Mutants of a minibinder against a bacterial ABC transporter permease

Target, from a bacterial ABC transporter permease: MYKIDPAKTELAEEFKANPFGPHSAELQKVLNVMRWEPMEGKHVLVNTVPHKEWCLAQLPGKRGVPVTLHEDVKFTDLGEAEWHIFKIRWKKHTGVELEG

Starting binder, 88 residues: GLSRRERRFVRRMAGYADDITFAAVVRDRLWGEPPPEVEEVVRELLREYRALRRGASPESFARAYERLIERYAGHSDIRHLLEQYRAQ

Modelled complex:
């Protein structure tokens, strides 16, 4: 399984500059590992106002449990929201916080 | 009827707590590339999820899911994701 290398911060810089792609082959591997994180507690975005607002959320691990909305963490720019999520996931997989 | 695996899948789909949770989970499991088609698939499945919650038959959902797989037969990425998610 691909392991995200915390020293390769240029991959994070690539994502920040271009969250929607296209992405380099190695960044695609990073995103694929992040994509297949276990569902329980996974940080995702919920579109709370169509086209205008996205909210940080966490997926449930059990049937019948609703998504947890972090209503104090909202974005009006999807690229900014995607970068926020990427940083959370990077820290989860590497133990290292990204700046910015 | 439905196979045991199909019944298990439909029960899993029906068991999400609400519309927001259903959409967020389905989007997460199908999201890999940002084509507009994924959002259309999510909207169609959400409609069928709502019907399940109102008492529609599990067979109705299973047939709708199969129609989506057939509709996207020429879009191998979307078809593959739909098949993988059902097989979970």
């Amino acid at each position: 399984m691909y392991k995200i290398d915390p020293a390769k911060t240029e991959l994070a810089e690539e994502f920040k500059a271009n969250p929607f792609g296209p992405h380099s082959a190695e960044l695609q591997k990073v995103l694929n590992v992040m994509r297949w994180e276990p569902m329980e507690g996974k940080h995702v975005l919920v579109n709370t106002v169509p086209h205008k607002e996205w909210c940080l959320a966490q997926l449930p691990g059990k049937r019948g449990v609703p998504v947890t909305l972090h209503e104090d963490v909202k974005f009006t720019d999807l690229g900014e929201a995607e970068w926020h999520i990427f940083k959370i996931r990077w820290k989860k997989h590497t133990g290292v916080e990204l700046e910015g | 009827g439905l196979s045991r695996r199909e019944r298990r899948f439909v029960r899993r789909m029906a068991g999400y707590a609400d519309d927001i949770t259903f959409a967020a989970v389905v989007r997460d499991r199908l999201w890999g590339e940002p084509p507009p088609e994924v959002e259309e698939v999510v909207r169609e499945l959400l409609r069928e999820y709502r019907a399940l919650r109102r008492g529609a038959s599990p067979e109705s959902f299973a047939r709708a899911y199969e129609r989506l797989i057939e509709r996207y037969a020429g879009h191998s990425d979307i078809r593959h994701l739909l098949e993988q998610y059902r097989a979970q």

The site includes the target's R63–V67 loop and the strand residues K42, V46 and L59. Binder G15, A17 and T21 lie along the loop, while I20, V25 and D28, on the second helix, meet the strands and target M39. All structures and changes in binding are computed, and none has been measured. Each mutant is made from, and compared with, the best design so far, called the baseline.

With A17G/T21A in place, the binder is predicted to bind far worse. In the baseline, A17 rests against target G64, V65 and P66, and T21 hydrogen-bonds to the backbone of target V67. The mutant cannot be placed reliably, perhaps because it lacks both the alanine methyl and the threonine hydroxyl.

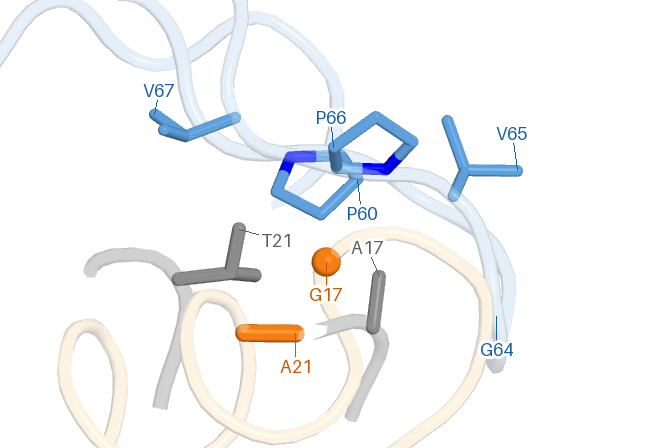
A17G/T21A laid onto the earlier pose near target P60 and G64–V67, with old side chains gray, new ones orange and target residues blue. In every panel, a dashed line is a polar contact in that particular model; a bond that most other predictions lack is treated as absent in the text.

The binder with E33M/P34E/L81A is computed to outbind the baseline, and replaces it. Before, P34 only grazes target F20, and L81 target R35. None of the new side chains makes a lasting contact, so the contacts do not explain the gain.

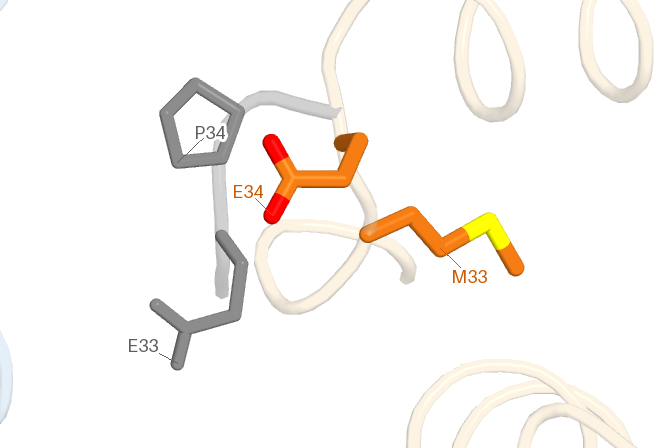
E33M and P34E, with the old binder laid onto the new pose.

The G15Y/A24L mutant is predicted to bind much more weakly. G15 shares a backbone hydrogen bond with target G64, and A24 lies just within reach of target V46 and L59. No dependable pose emerges with the larger side chains, suggesting that one or both positions lack room.

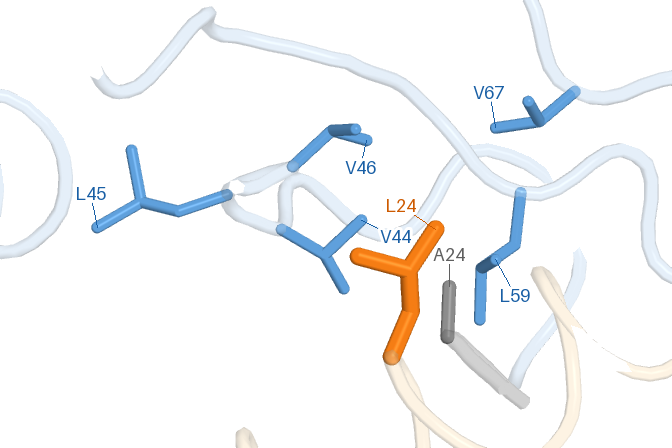
A24L beside target V44, L45, V46, L59 and V67.

G15N/T21Y/A24H is expected to associate far less readily than the baseline. It enlarges the same two residues and puts an aromatic ring where T21 fits against target P60 and P66. Its placement is uncertain, and crowding is again a plausible cause.

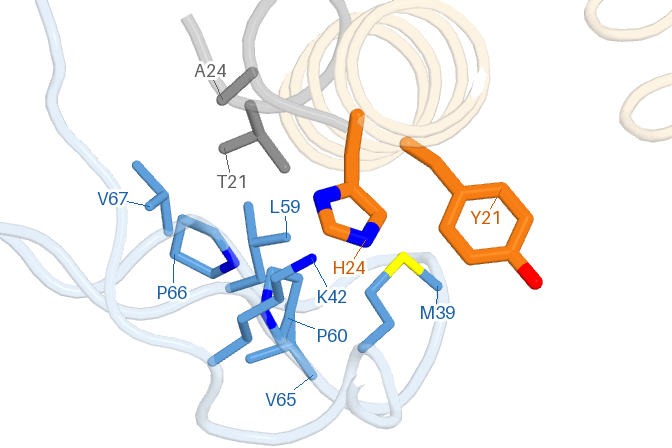
T21Y and A24H on the earlier pose, among target M39, K42, L59, P60 and V65–V67.

With D18H/D28H, the modelled complex seems much more loosely bound. D18 only brushes target P66, but D28 forms a salt bridge with target K42. Histidine, being mostly neutral, would be a poor partner for that lysine, which may be why no convincing pose is found.

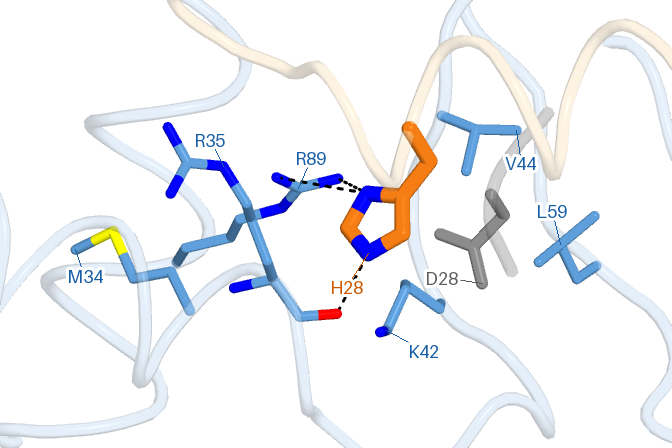
D28H near target K42, V44, L59 and R89.

With R12H/G15A, the binder is predicted to bind far less avidly. The contact of R12 with target R63 and the bond from G15 to target G64 both disappear. The binder shifts, gaining a salt bridge from D28 to target R89 but losing the bond from T21 to target V67. All three replacements of G15 are consistent with a need for glycine, although none is made alone.

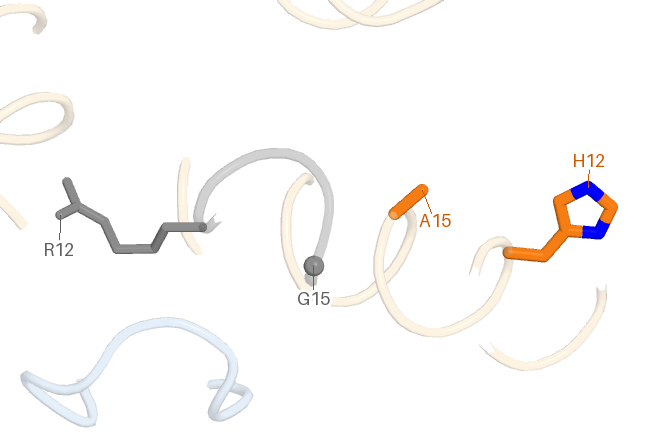
R12H/G15A, with the old binder laid onto the new pose.

With A17R/W31V in place, computed binding is far worse. R17 keeps the alanine's contacts with target G64 and P66 and adds a hydrogen bond to the G64 backbone. However, W31 lies against target N32, R35 and W36, whereas valine reaches only R35. The lost aromatic surface is the likelier cause.

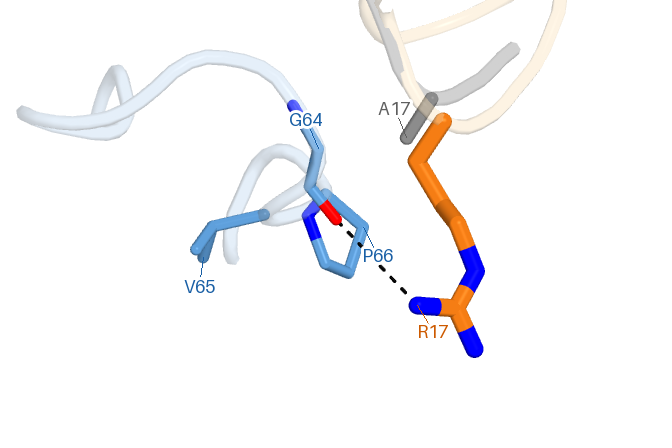
A17R beside target G64, V65 and P66.

The binder with R12F/D18E is predicted to outbind the baseline, and both mutations are carried forward. F12 stays against target R63 and adds a hydrogen bond to it through its own backbone, while the longer E18 settles onto target P66. The pose shifts, bringing V25 onto target L59 and pairing D28 with target R89, at the cost of some packing by T21 and D28. Either mutation could be responsible.

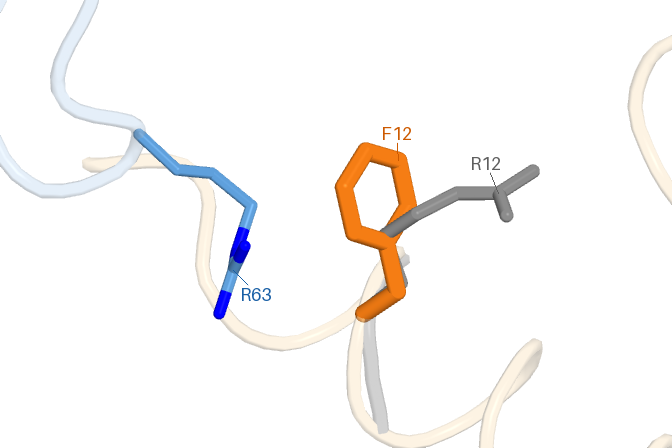
R12F beside target R63, with the old binder laid onto the new pose.

All told, E18D/R29A is modelled as binding much more weakly. The shorter D18 hardly reaches target P66. A29 gives up the arginine's hydrogen bond to the target R35 backbone and its contact with target W36. The binder also moves, taking W31 away from target F15 and L31, so the cost may extend beyond the mutated positions.

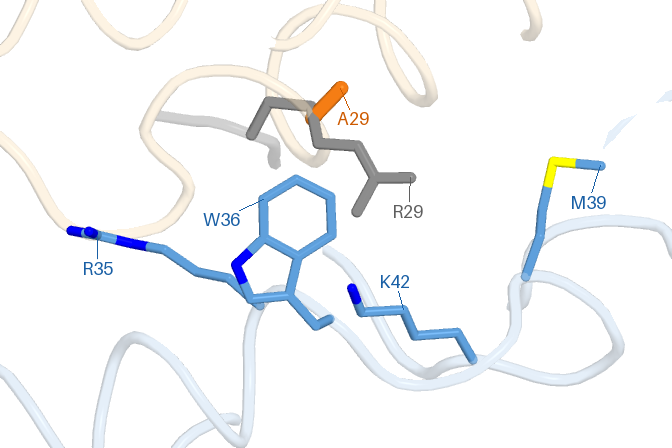
R29A near target R35, W36, M39 and K42.

Y16Q/R29W is expected to associate far less readily than the baseline. It removes the ring that Y16 lays against target R63 and puts a rigid indole where R29 meets target R35 and W36. Lost packing or added bulk could be at fault, but there is no reliable pose to show which.

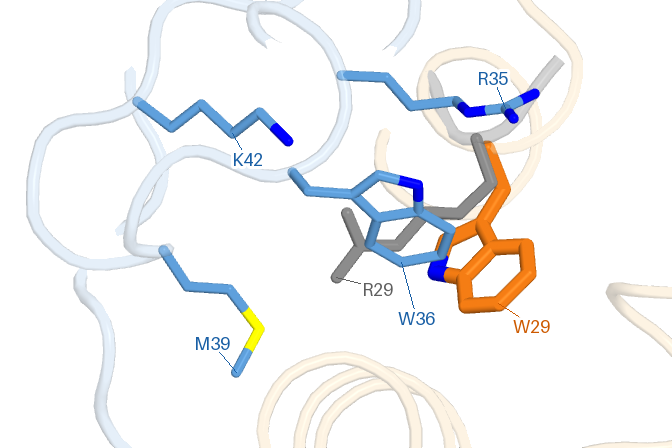
R29W near target R35, W36, M39 and K42.

With F12R/R29A, the modelled complex seems more tightly bound, and this mutant becomes the baseline. A29 sits against target W36 without placing a positive charge near target K42, as R29 does. R12 lies along target R63 despite their like charges, and G15 regains its bond to target G64. Relief of repulsion at K42 may contribute. Because R29A is tolerated here, E18D is the likelier liability in E18D/R29A, though position 12 also differs.

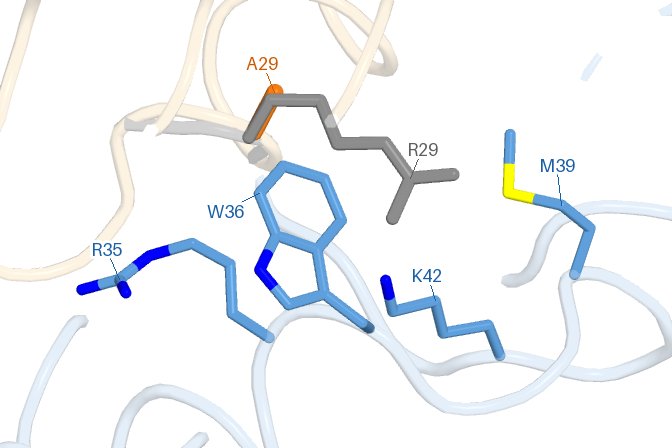
R29A, here paired with F12R, near target R35, W36, M39 and K42.

With A29R/W31I, the binder is predicted to bind far less avidly. In this baseline, W31 nestles among target F15, L31, M34, I85, F86 and R89, a largely hydrophobic pocket. The mutant has no well-defined pose. Isoleucine probably cannot fill that space, and arginine may restore the repulsion from target K42.

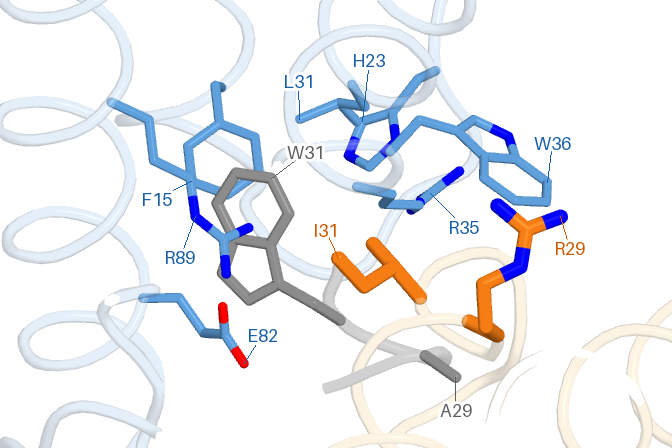
A29R/W31I among target F15, L31, R35, W36, E82 and R89.

With A24L/A29L/E34A in place, binding is computed to be far worse. A24 faces target V44–V46, A29 abuts target W36, and E34 only skims target F20. As with the earlier enlargements of A24, the binder cannot be placed with confidence, suggesting that the helix needs a small residue there.

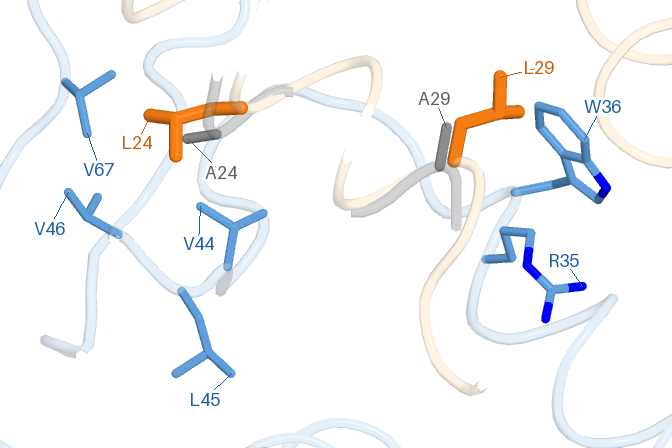
A24L and A29L near target R35, W36, V44–V46 and V67.

The binder with T21A/M33L is predicted to underperform the baseline by a wide margin. Position 33 makes only glancing contacts with either side chain. A21, however, loses the hydrogen bond to target V67, while G15 loses its bond to target G64 and A17 leaves target V65. The threonine appears to help hold the binder along this loop.

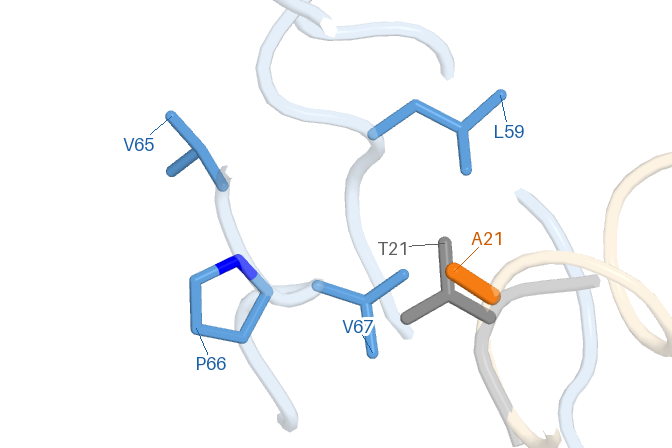
T21A beside target L59, V65, P66 and V67.

The R27D/G32M/P35M mutant is expected to bind much more weakly. In the baseline, R27 lightly touches target L45 and N47, the G32 backbone hydrogen-bonds to target E82, and P35 rests on target F20 and L78. No trustworthy pose results. Replacing glycine and proline may reshape the turn that presents binder W31.

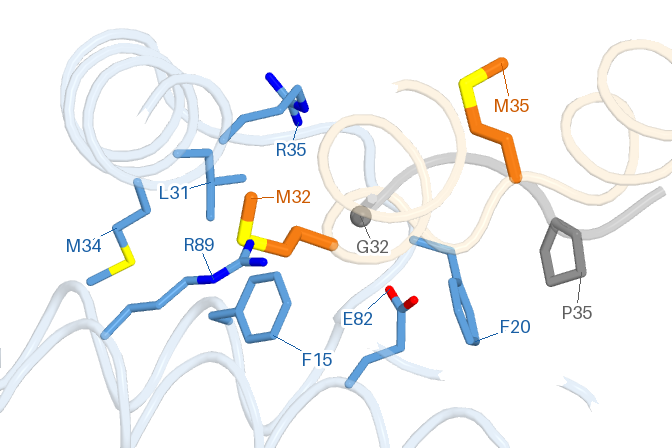
G32M and P35M on the earlier pose, near target F15, F20, R35 and E82.

T21A/W31Q/Y85L is computed to associate far less readily than the baseline. L85 keeps the tyrosine's contact with target W36, but A21 again loses the bond to target V67. Q31 retains the backbone bond to target R35 and adds a hydrogen bond to target R89, yet the hydrophobic pocket contacts vanish, as does the bond from G32 to target E82. The new polar contact apparently cannot offset these losses.

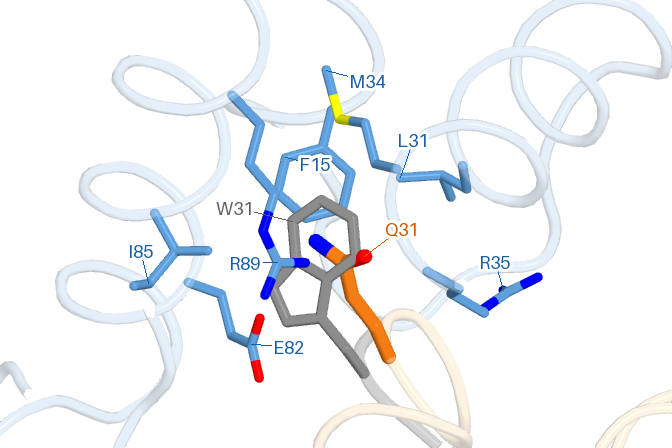
W31Q among target F15, L31, M34, R35, E82, I85 and R89.

The best design overall carries D18E/R29A/E33M/P34E/L81A and is predicted to bind far better than the start, with a confidently modelled interface.

Its sequence: GLSRRERRFVRRMAGYAEDITFAAVVRDALWGMEPPEVEEVVRELLREYRALRRGASPESFARAYERLIERYAGHSDIRHALEQYRAQ

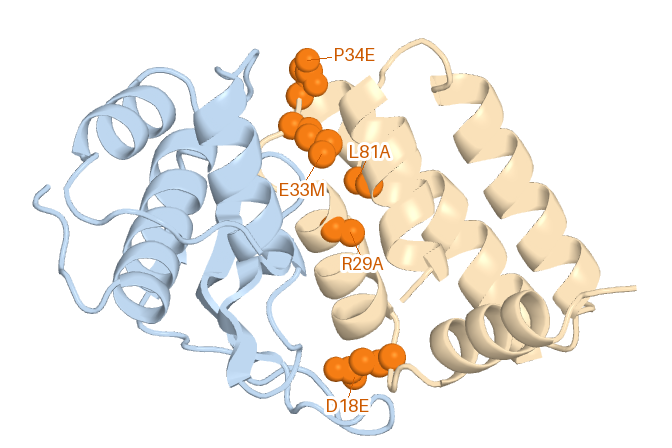
The whole final complex, with the target pale blue, the binder pale orange and side chains that differ from the start as orange spheres.

The predictions favor a binder that follows the target's R63–V67 loop closely, with glycine at binder position 15, alanine at 17, glutamate at 18 to reach target P66, and threonine at 21 to bond with the target V67 backbone. Further along the second helix, they favor small residues at 24 and 29 and a carboxylate at 28 between target K42 and R89. Beyond it, binder W31 fills the hydrophobic pocket between the target's helices, flanked by binder G32 and P35, while binder Q84, Y85 and Q88 join A29 around target W36.

The predictions disfavor added bulk at binder positions 15 and 24, replacement of T21, loss of the charge at 28, and a smaller or polar residue at 31. Since every mutant combines mutations, each of these preferences is an inference from the contacts and the pattern of outcomes.